Substitutions in a minibinder against general transcription factor IIH subunit 4

A tryptophan on a β-strand is the most distinctive residue of this site on general transcription factor IIH subunit 4 from Aphanomyces astaci. All structures and changes in binding described here are computed, not measured.

Target sequence: MTMSQGLDHLHRPSKSPHLPPPTAADAHLLIVVETNFKVYAYTQSSLHIAMLSVFVDIVARLPNLAVGFLTRESIRSALSNGISAEQIYDFLMQHAHPKMLGNSPVIPENIADQLYLWQRERNRIKFDAGELVDGFVTTEDFDVVLKFAQDVGVMLWYDSIHLRLVVTKAGGERVRDFIKNH

Starting binder: HFKRIFAVIFRDEDDKIRLIVYPEKDKDGNIKYVVFLLDDDGVLVDEVEIDNLDDLIEFLEEQ

Computed backbone of the complex, before any changes:
Amino acid sequence: MTMSQGLDHLHRPSKSPHLPPPTAADAHLLIVVETNFKVYAYTQSSLHIAMLSVFVDIVARLPNLAVGFLTRESIRSALSNGISAEQIYDFLMQHAHPKMLGNSPVIPENIADQLYLWQRERNRIKFDAGELVDGFVTTEDFDVVLKFAQDVGVMLWYDSIHLRLVVTKAGGERVRDFIKNH
Amino acid sequence: HFKRIFAVIFRDEDDKIRLIVYPEKDKDGNIKYVVFLLDDDGVLVDEVEIDNLDDLIEFLEEQ
């Protein structure tokens, strides 16, 4: 199930209660973020709406209110444009509507957690231990060891020009044993 | 006689190897870090030497 399917009947936007109205040409922006990933952005500025569109999937726009959602796809798009989960979090904090300032934390924990999880999902860098095997004197010796490493499934990378081979961690010991035993 | 050197292999989202990192000593005995940068086909496109661990960590975070 996607979060968007339960929200087909978007509620009528509510006016921001008890806040001073922004002055003409004021770039005032106040944001409410709900635990269901819905975002209410109180602003009259088309610039603010454009900025929000970078990481929010805007679904309704009124002169003084934009409504949208933080979604996997909208956050993935922001990350692709070089905007981090931390920058999004800081933006939400900077523009948090006063009604949210009484909460602890101000931005719901599940929202913050999800932003960072989506970033990790996108920018997941996997690393593994391995061994560089170097110092081969002849191409013939290199080719024999390379063939062995490929046959047993431990070869990760090779460079036939410089006679260098990278194997899995377990592969290093297997290569050593292979060479030792002829 | 061949050598075996501990290495760290970094993969992208598609499980392709992009970086291979291993330590080496310079002539003064200082530990440096060599980074192999690989293209989509696994071909070495650059070899970068990094002088210390802190700079290596910064380099890796930029990738």

Residues numbered up to 63 are the binder's, and higher numbers are the target's. The binder's first strand pairs with target K126 to D134, while its second and third strands cover the tryptophan, W157. Each design modifies the working design, the best so far, and is compared with it.

1. E13K reverses the charge of a loop residue that grazes target R122 and R124. The variant is predicted to bind about as well and is not kept. The lysine only brushes R122, N123 and K126, so charge probably matters little here.

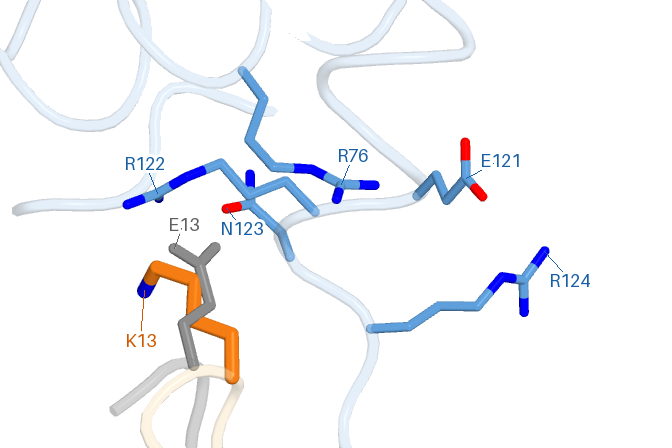
E13K near target R122, N123 and R124, with the old side chain gray, the new one orange and target residues blue. The close-ups each come from a single predicted structure, whose polar contacts are dashed; the text counts only contacts that most of the models share.

2. I17V shortens a loop residue resting on target L156, and I20T alters a second-strand residue against W157 and V166. Relative to the working design, predicted binding is far worse. No reliable pose emerges. Smaller side chains, one of them polar, plausibly leave this hydrophobic patch poorly covered.

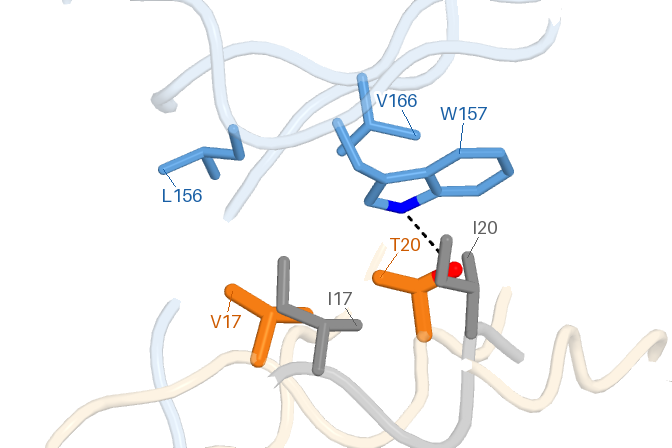
I17V and I20T with target L156, W157 and V166.

3. F2L changes a loop residue lying on target V133 and I179, and L60I a helix residue without lasting target contact. With both in place, the target is engaged better in the model, and this becomes the working design. L2 meets G135, F136 and I179, while I60 stays clear. The leucine's fit is the likelier cause, though it is not tested alone.

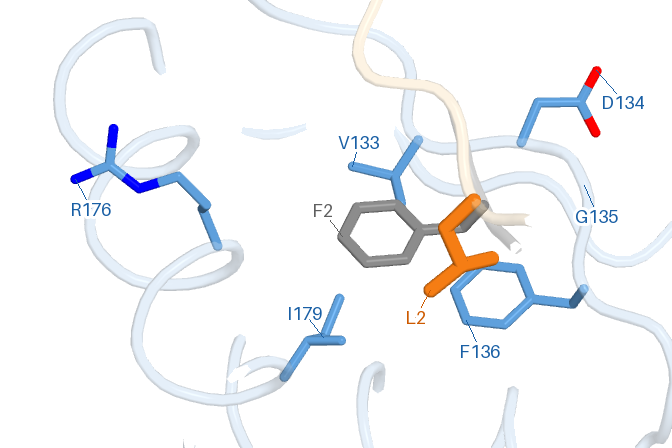
F2L with target V133, G135, F136 and I179.

4. L2F replaces the leucine on G135, F136 and I179, and I9Q an isoleucine that pairs with D128 and touches G130, L156 and V166. Y22Q removes a ring from L132, and E62D lies off the interface. Together they are predicted to leave binding about unchanged and are not kept. The pose shifts, with Q9 pairing with K126 and binder K3 with L132. F2 spreads over V133 and the helix bearing V175, perhaps offsetting the packing lost at positions 9 and 22.

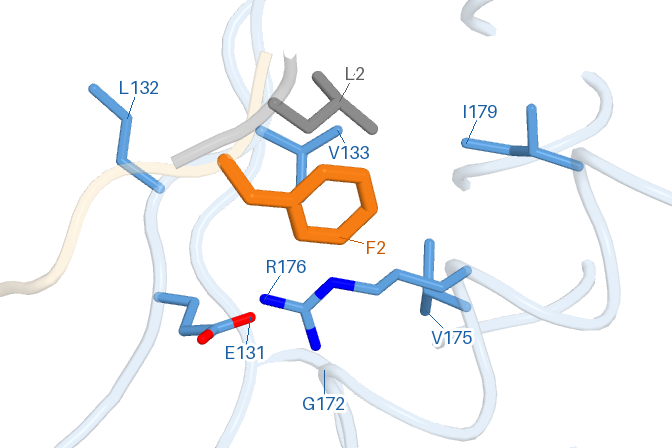
L2F with target V133, V175 and I179, the old binder overlaid on the new pose.

5. F10Y alters a ring on target I125 and F127, and E13D a residue with no stable contact. D15N removes a salt bridge to K126, and I20Q replaces the isoleucine on W157 and V166. The variant is expected to bind far worse. It has no dependable pose. A polar residue at position 20 is again suspect, although the other substitutions may contribute.

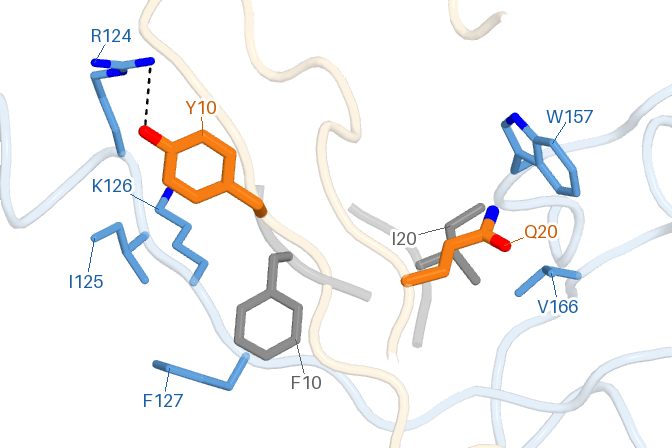
F10Y and I20Q with target I125, F127, W157 and V166.

6. A7E replaces an alanine that pairs with target G130 and touches E131. Compared with the working design, it probably binds far worse. E7 forms a salt bridge with K169, but the pose shifts and backbone bonds to G130 and D134 disappear. A longer, acidic side chain beside E131 seems incompatible with the original strand pairing.

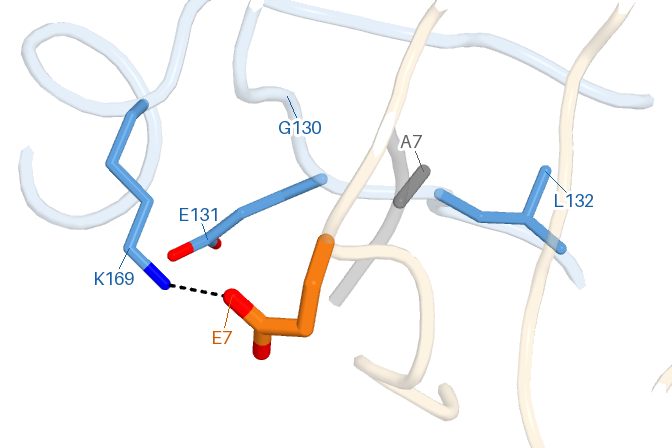
A7E with target G130, E131 and K169.

7. R4F replaces an arginine that forms a salt bridge with target E131 and a hydrogen bond to G172, but lies near the like charge of R176. With R4F, modelled binding improves, and the substitution is carried forward. The ring settles on V133, V175 and R176. Nonpolar packing and relief of repulsion apparently outweigh the lost polar bonds.

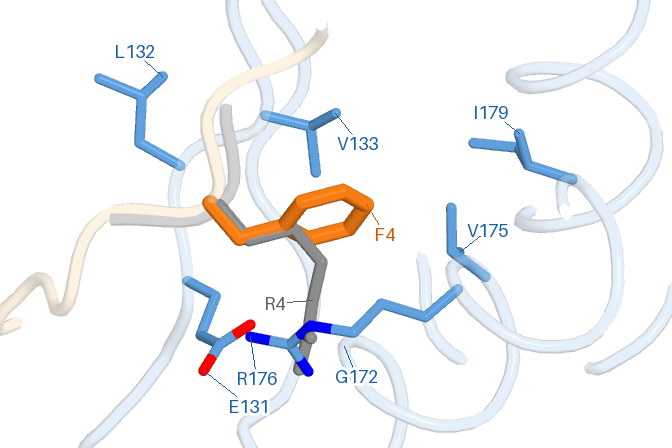
R4F with target E131, V133, V175 and R176.

8. F4L exchanges that ring on V133, V175 and R176 for leucine, and L38W enlarges a third-strand residue on W157. The pair is predicted to weaken binding greatly. L4 touches E131, V133, G172 and R176 but misses V175. W38 still meets W157, but binder G42 loses its backbone hydrogen bond to that residue. Either loss could be responsible.

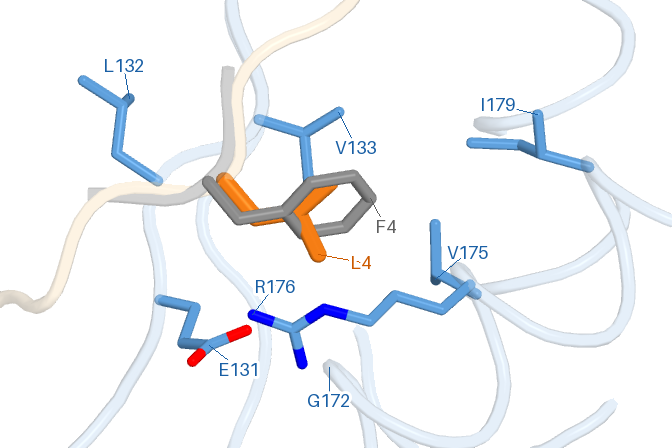
F4L with target V133, G172, V175 and R176.

9. K3R changes a residue paired with target D134, F4Y the ring on V133, V175 and R176, and L38F the leucine on W157. E47A removes a salt bridge to R164. The variant binds worse in the prediction. R3 gains a salt bridge with D134, but Y4 misses V175 and the G42 bond is again lost, suggesting that a ring at position 38 crowds the nearby loop.

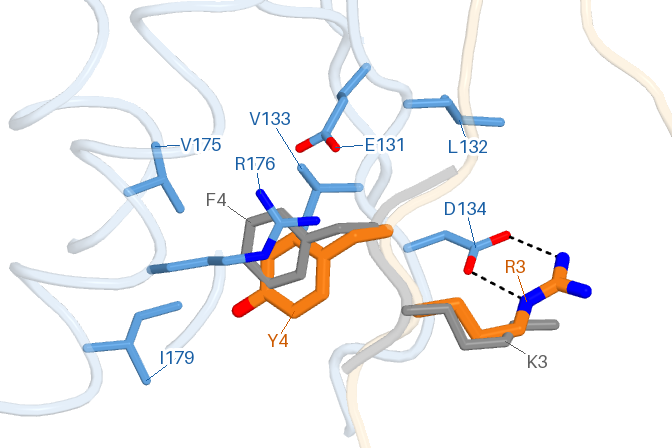
F4Y and K3R with target V133, D134, V175 and R176.

10. F6L replaces a first-strand ring resting on target A129. Relative to the working design, it probably binds about the same, and F6 stays. The leucine touches E131 and K169 instead, so an aromatic side chain appears unnecessary here.

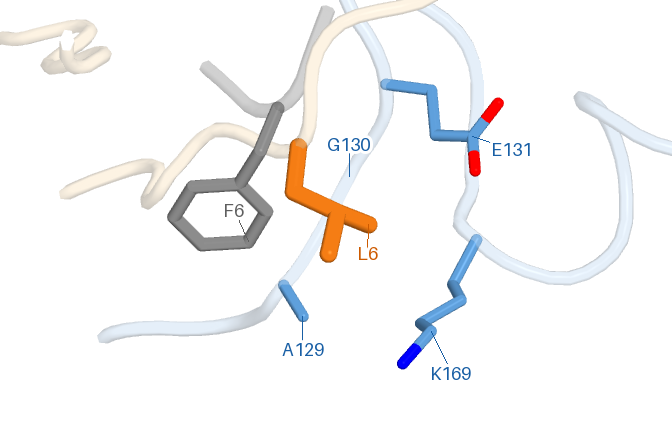
F6L with target A129, E131 and K169.

11. I5Y alters a residue that pairs with and lies against target L132. I17L, I20F and L38M change the cover over L156, W157 and V166. With these in place, modelled binding is worse. Y5 and M38 keep their partners, L17 moves from L156 to W157, and F20 also reaches L132. Binder V8 leaves F127 and I9 leaves V166, so the reshaped cluster may fit less well despite remaining hydrophobic.

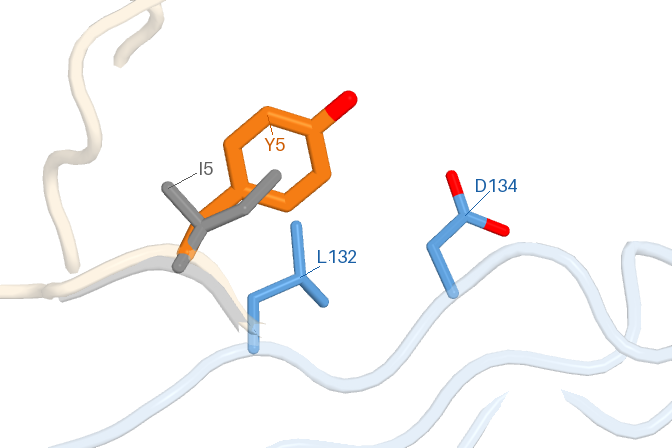
I5Y with target L132 and D134.

12. H1F changes the terminal residue skimming target D134, G135 and V137. I5V and F6L shrink residues on L132 and A129, and I20D puts a charge against W157 and V166. The set is predicted to weaken binding severely. No credible pose is found. F6L alone is tolerated, and the cost of burying aspartate makes I20D the leading suspect.

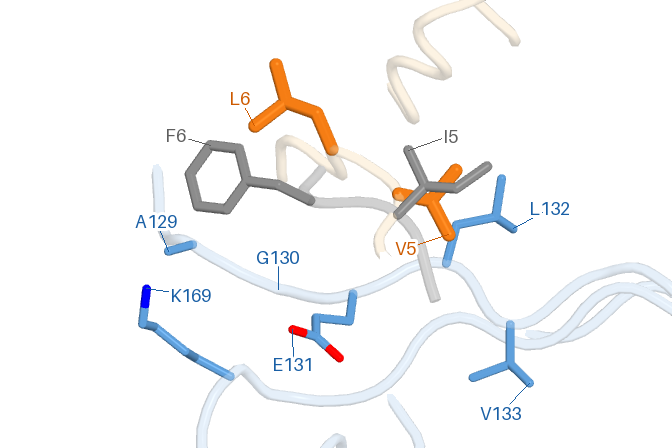
I5V and F6L with target A129 and L132, the variant overlaid on the earlier design's pose.

13. I5H changes the residue on target L132, F10W the ring on I125 and F127, and F36W the ring on W157 and R164. R11Q replaces an arginine that pairs with K126 and forms a salt bridge with D128. The variant is computed to bind worse. The new rings keep the old partners, but the D128 salt bridge is lost, as is that between binder E47 and R164. These losses may explain the decline.

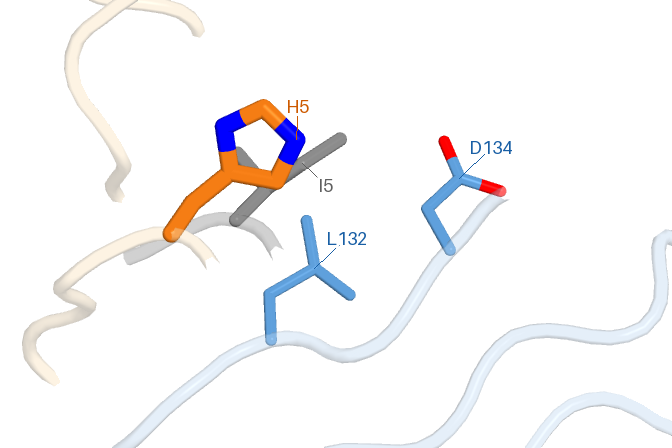
I5H with target L132 and D134.

14. F4E replaces the ring on V133, V175 and R176, A7K the alanine paired with G130, and I9N the isoleucine on D128, L156 and V166. G42W alters the glycine bonded to W157. Against the working design, predicted binding is far worse. W42 keeps its bond and adds packing, but E4 has no lasting contact, and K7 and N9 only graze the target. Backbone bonds to D128, G130 and D134 vanish, suggesting that these polar side chains together undo the strand pairing.

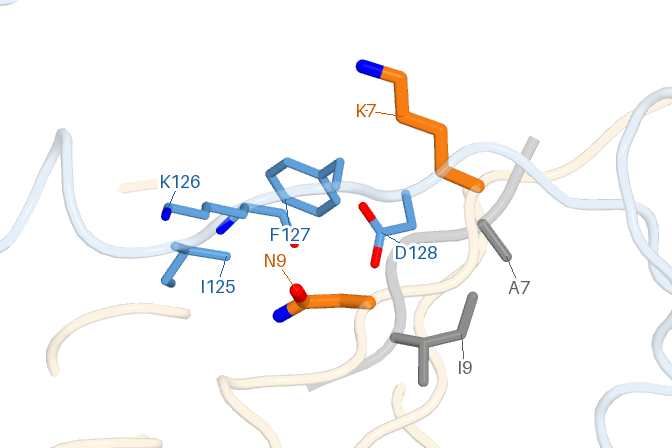
I9N and A7K with target K126, F127 and D128, the old binder overlaid on the new pose.

15. H1N changes the residue skimming target D134, G135 and V137, and K3R the lysine paired with D134. I5F enlarges the residue on L132, and F10V shrinks the one on I125 and F127. With all four, predicted binding improves, and this becomes the working design. N1 brushes G135, R3 adds a salt bridge with D134, and V10 keeps only F127. F5 stays on L132, where binder F36 joins it. The salt bridge and fuller cover of L132 may both help, but neither is isolated.

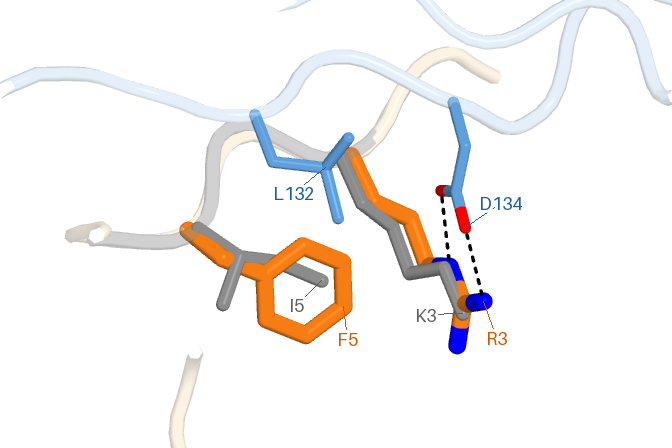
I5F and K3R with target L132 and D134.

Design 15 is the best overall, carrying H1N, F2L, K3R, R4F, I5F, F10V and L60I. Its interface is modelled with confidence, and it is predicted to bind far better than the starting binder.

Final binder: NLRFFFAVIVRDEDDKIRLIVYPEKDKDGNIKYVVFLLDDDGVLVDEVEIDNLDDLIEFIEEQ

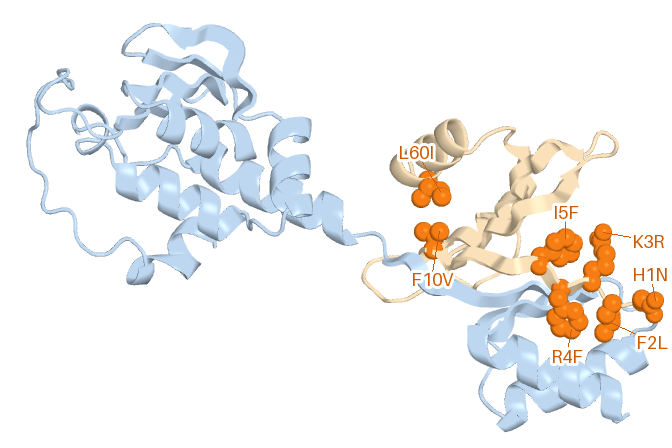
The final complex, with the target pale blue, the binder pale orange and side chains that differ from the start as orange spheres.

The predictions favor a binder strand paired along target K126 to D134 through positions 3, 5, 7, 9 and 11, with a small residue such as alanine at 7. They favor phenylalanine at 4 against V133, V175 and R176, and nonpolar cover for L156, W157 and V166 from I9, I17, I20, F36 and L38. With less certainty, they favor leucine at 2 by F136 and I179, phenylalanine at 5 on L132, arginine at 3 beside D134, and keeping E47 opposite R164. Positions 6 and 13 tolerate the single substitutions tried. Charge at 7, polar residues at 20 and rings at 38 appear best avoided, although the last two are seen only alongside other substitutions.